# Substitutions in a nanobody against a YlxR domain-containing protein

The target is a YlxR domain-containing protein from Segniliparus rotundus.

Target sequence: MNSRFFDRPGPSAPHVPIRTCVGCRQRMPASALLRTAIVRQEASEVLVLDFSRRLGGRGAWVCPKSACVLAAGRKKAFARALRHPGTVDCSAVLDEVAAIEEQTK

Starting nanobody, numbered sequentially along the chain: QVQLVESGGGSVQAGGSLRLSCAASGSTSGIVQMAWFRQAPGKGREGVAVIVVIELYGDAVKGRFTISQDNAKNTLYLQMNSLKPEDTAMYYCAARPPGIPSTNFLNPSAYAYWGQGTQVTVSS

Predicted complex (target, then binder):
């Protein structure tokens, strides 16, 4: 408001991170999105869901909707967002997201 | 190399409340998910609560239990309200690494790391 009062409001709330879904490109709070990341498994690199958000490295964010995972796969948006050189197989993520979608209705 | 330690269990009368905590330590950067399970005497482990995008609950506890987490403290919480004698069980914290995709997030076979459990006893 103005500084002529004795009180100045501090920050009213912590900043809520806004992320863009790599499938539909909508911006929303990170709390509404799933984080994906690349991990190394058995001499290959695999796209996984990072529910605890503890995995290091770059993240790519996606709505918990199969349509958004499919769109991101078709557009190669996971590879682009993660700066991964090559094809990113999203089939395991798609299966998990489909299960989330079914269980949260 | 992940250690999970539950606390907050105890005895309470029906209708009461308890808050469980699970502190994670060790190589926690390799965990993608944590969840609460329970096991009553003579029964298998039953999924209680997990956070995906939102919280998922076992049918028996929906509306009464609330899962939450504090990532700065590597701690998972379970607020248990309106407790019933049927809630009497050993409560376990569990965690899974990234290598095993799961389509049932309350299935104990998806989880590789387990705490020793904390007993909850609800009397009539």
């Amino acid at each position: 408001m103005n500084s002529r009062f004795f009180d100045r409001p501090g920050p009213s709330a912590p900043h809520v991170p806004i992320r863009t879904c790599v499938g539909c490109r909508q911006r929303m709070p990170a709390s509404a999105l799933l984080r994906t990341a690349i991990v190394r498994q058995e001499a290959s690199e695999v796209l996984v869901l990072d529910f605890s958000r503890r995995l290091g490295g770059r993240g790519a964010w996606v709505c918990p909707k199969s349509a958004c995972v499919l769109a991101a796969g078709r557009k190669k948006a996971f590879a682009r967002a993660l700066r991964h050189p090559g094809t990113v197989d999203c089939s395991a993520v798609l299966d998990e997201v489909a299960a989330i979608e079914e269980q949260t209705k | 190399q992940v250690q999970l330690v539950e606390s907050g269990g105890g005895s309470v009368q029906a209708g009461g409340s308890l808050r469980l905590s699970c502190a994670a330590s060790g190589s926690t950067s390799g965990i993608v998910q944590m969840a609460w399970f329970r096991q009553a005497p003579g029964k298998g482990r039953e999924g209680v609560a997990v956070i995906v995008v939102i919280e998922l609950y076992g049918d028996a506890v929906k509306g009464r239990f609330t899962i939450s987490q504090d990532n700065a403290k590597n701690t998972l919480y379970l607020q248990m309200n309106s407790l019933k004698p049927e809630d009497t069980a050993m409560y376990y914290c569990a965690a899974r690494p990234p290598g095993i995709p799961s389509t049932n997030f309350l299935n104990p076979s998806a989880y590789a790391y387990w705490g020793q459990g904390t007993q909850v006893t609800v009397s009539s």

All structures and outcomes here are computed predictions, and none has been checked by experiment.

1. Nanobody Val32 in CDR1 rests against target Asp50 and Leu55, and Phe105 in CDR3 against target Phe51, Glu96 and Ile100. What does Val32Ile/Phe105Leu do? It is predicted to be deleterious, so the starting design remains the current lead. Ile32 keeps valine's contacts, whereas Leu105 only grazes target Gln103. Lost aromatic packing is the likelier cause, though the substitutions are not separated here.

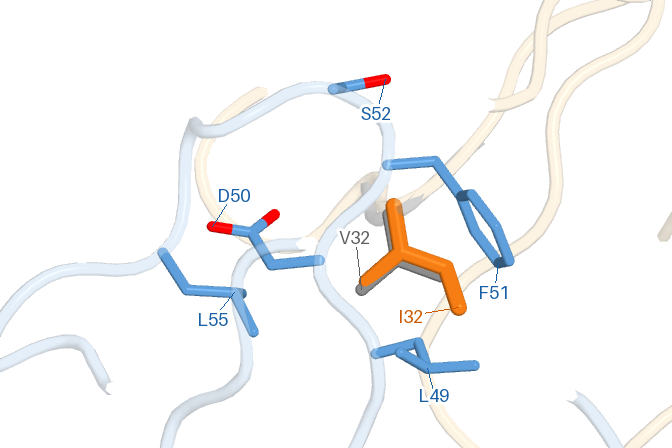
Val32Ile, with the old side chain gray, the new one orange, and target residues including Asp50 and Leu55 blue. Dashes in these pictures mark polar contacts in a single prediction; the text follows the consensus of the predictions, so the two can differ.

2. Ile54 in CDR2 contacts target Thr104, and Pro101 in CDR3 lies on the target's helical Ala92 and Glu96. How does Ile54Gln/Pro101Arg fare? The modelled interface improves, and this mutant becomes the current lead. Gln54 has no lasting partner, while Arg101 touches target Ala92 and forms a salt bridge with target Asp95. Charge pairing may help, but either substitution could be responsible.

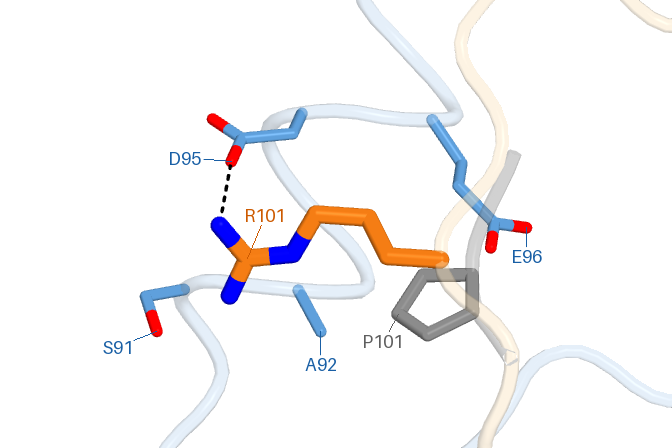
Pro101Arg beside target Ala92, Asp95 and Glu96.

3. In CDR3, Arg96 forms a salt bridge with target Glu96, and Thr103 contacts target Ala99 and Gln103. What follows from Arg96His/Thr103Ile? The modelled interface deteriorates sharply, and the pair is dropped. Ile103 preserves threonine's contacts, but the shorter, mostly uncharged His96 finds no steady partner, which makes position 96 the likelier source.

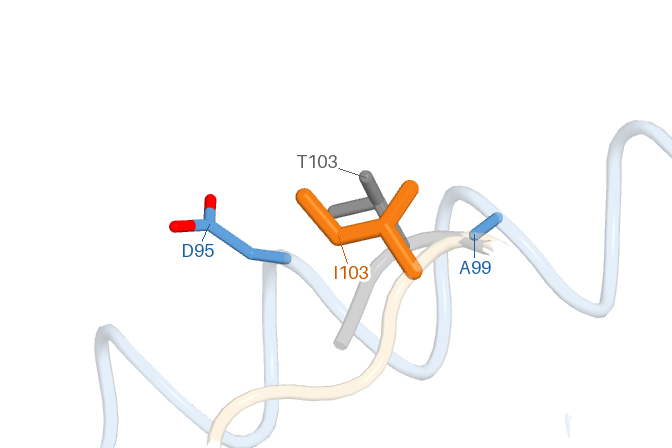
Thr103Ile with target Asp95 and Ala99.

4. The backbone of CDR3 Ser102 hydrogen-bonds to target Glu96. How does Ser102Lys compare? It is less likely to bind, by the model, and is set aside. Lys102 loses the bond and merely brushes that glutamate despite its opposite charge. A long side chain may fit poorly here.

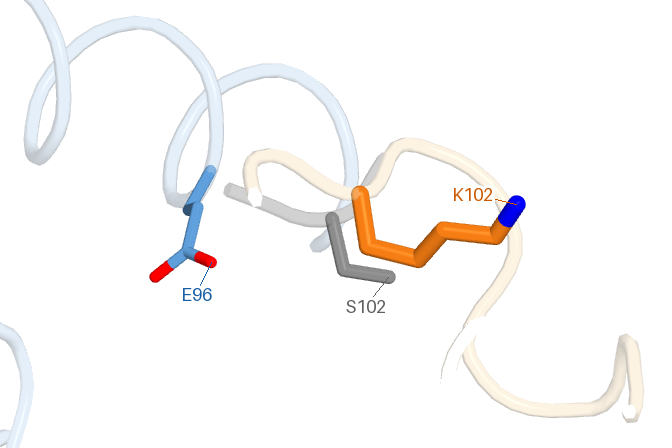
Ser102Lys near target Glu96.

5. Pro98 in CDR3 sits on target strand residues Val39 and Val48, with a backbone hydrogen bond to target Gln41. What is the effect of Pro98Tyr? It is predicted to be neutral, and the current lead stands. Tyr98 still touches target Val39 and hydrogen-bonds to the backbone of target Arg40, perhaps offsetting the contacts it gives up.

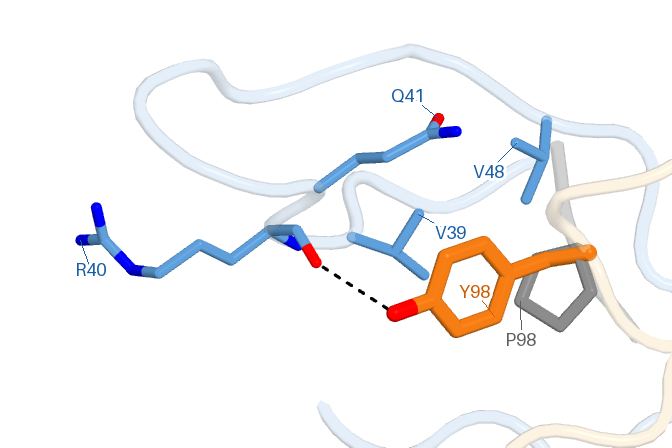
Pro98Tyr with target Val39, Arg40, Gln41 and Val48.

6. In CDR3, Ile100 skims target Glu96, and Arg101 pairs with target Asp95. What happens with Ile100Gln/Arg101Pro? The prediction hardly moves, and neither substitution is kept. Gln100 makes no stable contact, and Pro101 returns to target Ala92 and Glu96. The salt bridge from position 101 thus appears dispensable, unless Gln100 compensates.

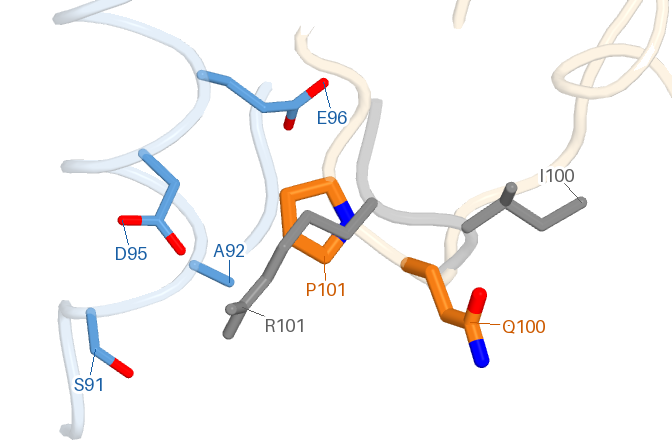
Ile100Gln/Arg101Pro beside target Ala92, Asp95 and Glu96.

7. Arg96 pairs with target Glu96. What does Arg96Met do on its own? It is predicted to be deleterious, so arginine stays. Met96 has no steady partner, and the backbone hydrogen bonds from Ser102 and Thr103 to target Glu96 and Gln103 also disappear. Position 96 may help hold CDR3 against the helix.

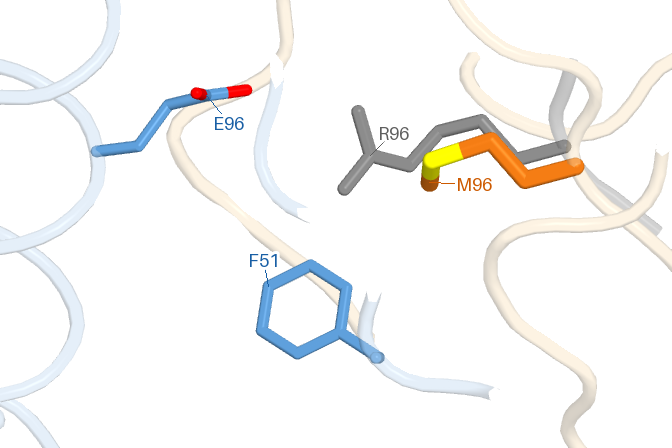
Arg96Met with target Phe51 and Glu96.

8. Val32 touches target Asp50 and Leu55, and Thr103 target Ala99 and Gln103. How does Val32Leu/Thr103Val perform? By the model it is about as likely to bind as the current lead, which is retained. Leu32 trades target Asp50 for Val48, and Val103 adds target Asp95. Contacts lost at nanobody Pro98, Arg101 and Ser102 may cancel any gain.

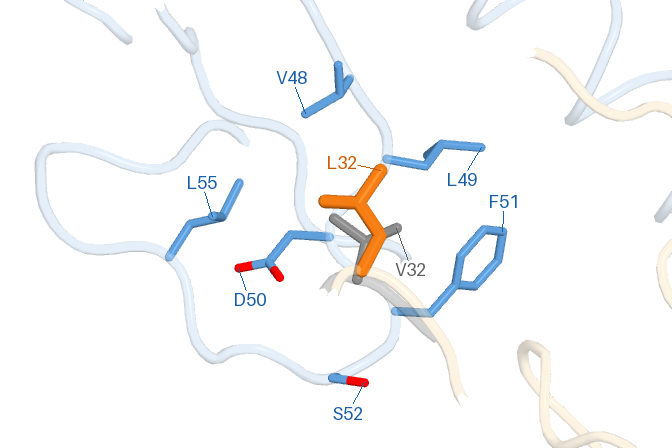
Val32Leu among target Val48, Asp50, Phe51, Ser52 and Leu55.

9. What if Arg96Tyr puts an aromatic ring in place of the arginine that pairs with target Glu96? The change is predicted to be neutral and is not adopted. Tyr96 loses the salt bridge and lightly touches target Phe51, while Gln54 gains target Thr104 and Pro98 gains target Leu55. Tyrosine's bulk and this extra packing may make up for the missing charge.

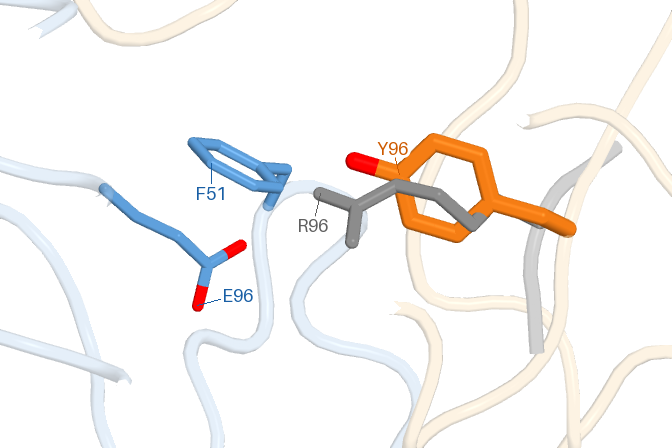
Arg96Tyr with target Phe51 and Glu96.

10. Arg96 bridges to target Glu96, and Phe105 lies against target Phe51 and Ile100. Where does Arg96Lys/Phe105Ile leave the design? The modelled interface deteriorates, and the mutant is discarded. Lys96 keeps the salt bridge, but Ile105 only grazes target Ile100 and Gln103, and nanobody Ser102 and Thr103 lose their hold on the helix. The missing ring is a plausible cause, though lysine may contribute.

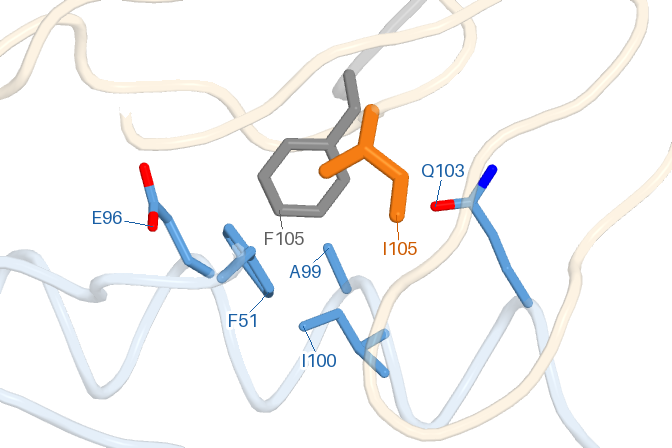
Phe105Ile facing target Phe51, Ile100 and Gln103.

11. In CDR1, Ile31 brushes target Asp50, Ser52 and Arg54, while Val32 leans on target Asp50 and Leu55. What comes of Ile31Met/Val32Ala? The pair is predicted to be deleterious and is not kept. Met31 gains packing against target Arg54 and a backbone hydrogen bond to target Ser52. Ala32 retains backbone bonds to target Phe51 and Ser52 but loses valine's packing, which may outweigh those gains.

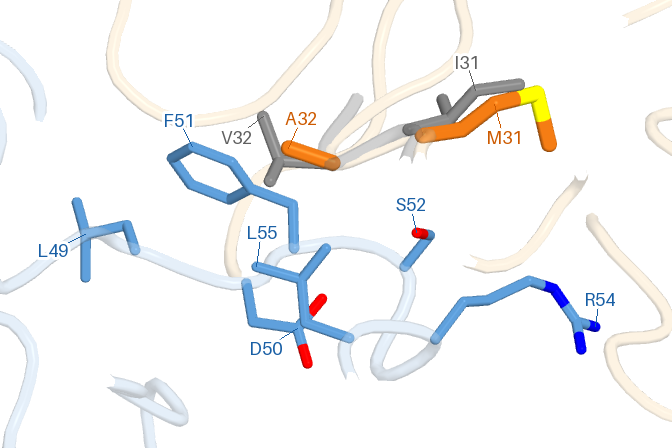
Ile31Met/Val32Ala along target Asp50, Ser52, Arg54 and Leu55.

12. Phe105 contacts target Phe51 and Ile100. How does Phe105Leu fare alone? It is less likely to bind, by the model, so phenylalanine remains. Leu105 reaches target Ile100 but not Phe51. This isolated substitution suggests that hydrophobicity is not enough, and that the larger ring helps by spanning the target's loop and helix.

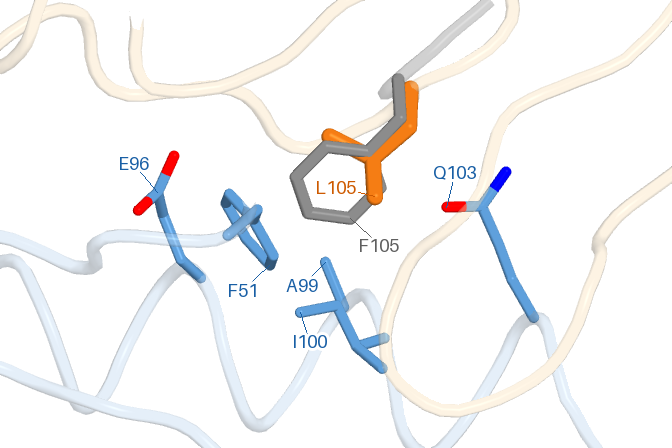
Phe105Leu near target Phe51 and Ile100.

13. Ser29 in CDR1 skims target Arg54 and Leu55, and Ala112 in CDR3 has no regular target contact. What does Ser29Asn/Ala112Gly bring? It is predicted to be beneficial and becomes the current lead. Asn29 makes the same light contacts, Gly112 makes none, and Ser102 loses its hydrogen bond to target Glu96. The contacts do not explain the gain.

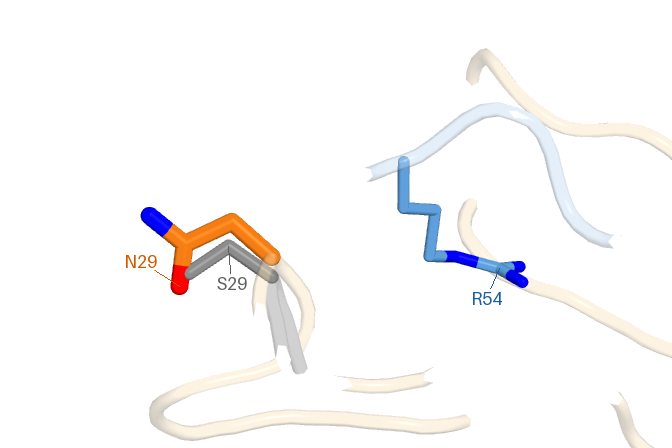
Ser29Asn beside target Arg54.

14. Ser102 now only grazes target Glu96. What is the result of Ser102Ala? The modelled interface improves, making this mutant the current lead. Ala102 restores the backbone hydrogen bond, Arg101 settles against target Asp95 and Glu96, and Gln54 meets target Thr104. A small methyl group may favor a loop shape that fits the helix.

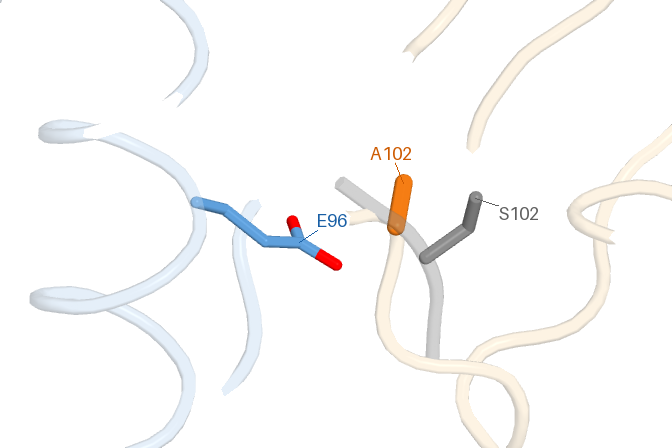
Ser102Ala near target Glu96.

15. Arg96 still pairs with target Glu96. How does the design respond to Arg96Gly? It is far less likely to bind, by the model, and the current lead is unchanged. No reliable complex emerges, so contacts cannot be read. Glycine removes both bulk and charge and may leave CDR3 too flexible.

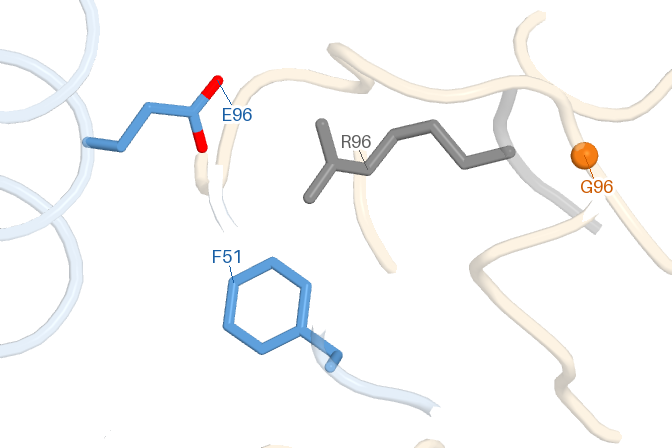
Arg96Gly with target Phe51 and Glu96.

16. Gln33 in CDR1 lies against target Phe51, and its backbone hydrogen-bonds to target Ser52. What does Gln33Tyr do? It is predicted to be strongly deleterious and is rejected. The nanobody can no longer be placed on the target with any certainty. A rigid ring might crowd the target loop, but there are no dependable contacts to confirm this.

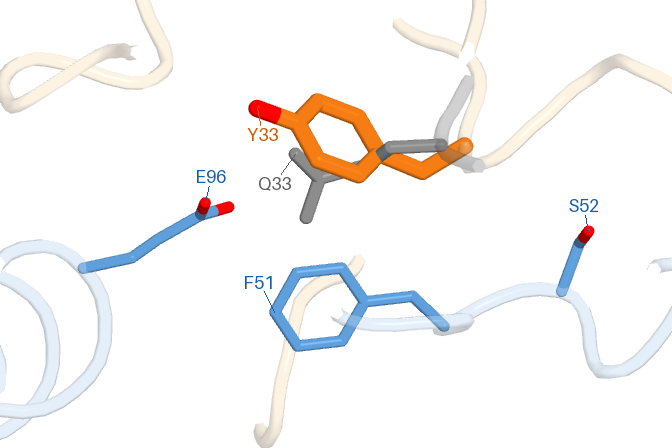
Gln33Tyr with target Phe51, Ser52 and Glu96.

17. Glu55 in CDR2 touches target Asn2, while Arg101 engages target Ala92, Asp95 and Glu96. How does Glu55Ile/Arg101Gly compare? The modelled interface deteriorates greatly, and neither substitution is carried forward. Ile55 has no lasting partner, Gly101 just brushes target Glu96, and Phe105 loses some helix contacts. Glycine may loosen a loop that arginine or proline supports, though Ile55 could share the blame.

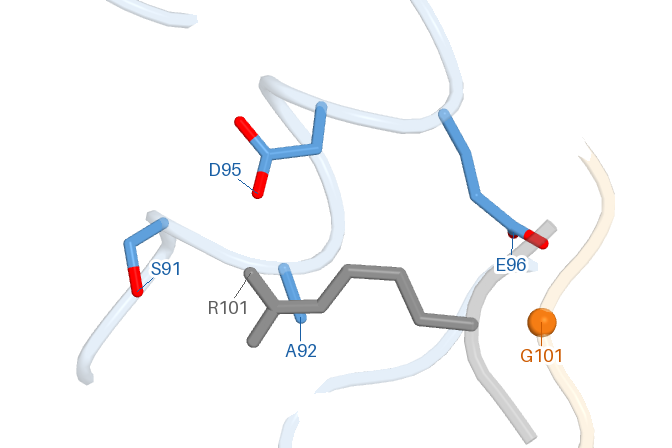
Arg101Gly beside target Ala92, Asp95 and Glu96.

18. Gly99 in CDR3 grazes target Gln41, and Phe105 nestles among target Phe51, Glu96, Ala99 and Ile100. What happens with Gly99Asp/Phe105Leu? The mutant is predicted to be deleterious, so the current lead stands. Asp99 keeps glycine's faint contact, and Leu105 only skims target Ile100 and Gln103. Arg96 loses its salt bridge, and Arg101 switches from target Asp95 to Glu96. The result fits that of Phe105Leu alone, leaving aspartate's share unclear.

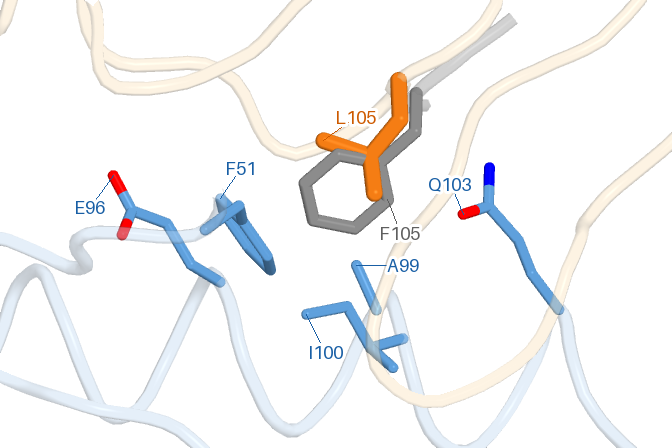
Phe105Leu among target Phe51, Glu96, Ala99, Ile100 and Gln103.

The best design overall is mutant 14, which carries Ser29Asn/Ile54Gln/Pro101Arg/Ser102Ala/Ala112Gly. By the model, it is far more likely to bind than the starting nanobody.

Final sequence: QVQLVESGGGSVQAGGSLRLSCAASGSTNGIVQMAWFRQAPGKGREGVAVIVVQELYGDAVKGRFTISQDNAKNTLYLQMNSLKPEDTAMYYCAARPPGIRATNFLNPSAYGYWGQGTQVTVSS

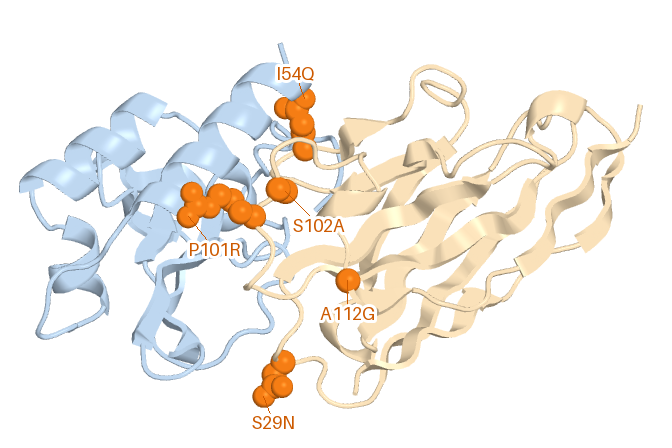
The final complex, with the target pale blue, the nanobody pale orange and the substituted side chains as orange spheres.

The predictions favor a binder that holds both the target loop around Phe51 and the target helix from Ala92 to Thr104. At the loop, nanobody position 32 supplies backbone hydrogen bonds and appears to suit a branched hydrophobic side chain such as valine or leucine, with glutamine next to it at 33. Aromatic Phe105 links loop and helix. Nanobody Val52, Val53 and Asn74 also contact the target but are never varied.

Along the helix, the predictions favor a small alanine at nanobody position 102 and a large residue at 96, either arginine pairing with target Glu96 or tyrosine. Arginine at 101 complements target Asp95, although proline seems tolerated. They argue against leucine at 105, tyrosine at 33, lysine at 102, and methionine or glycine at 96. Alanine at 32, histidine at 96, glycine at 101 and isoleucine at 55 or 105 are also suspect, though each is seen only alongside another substitution.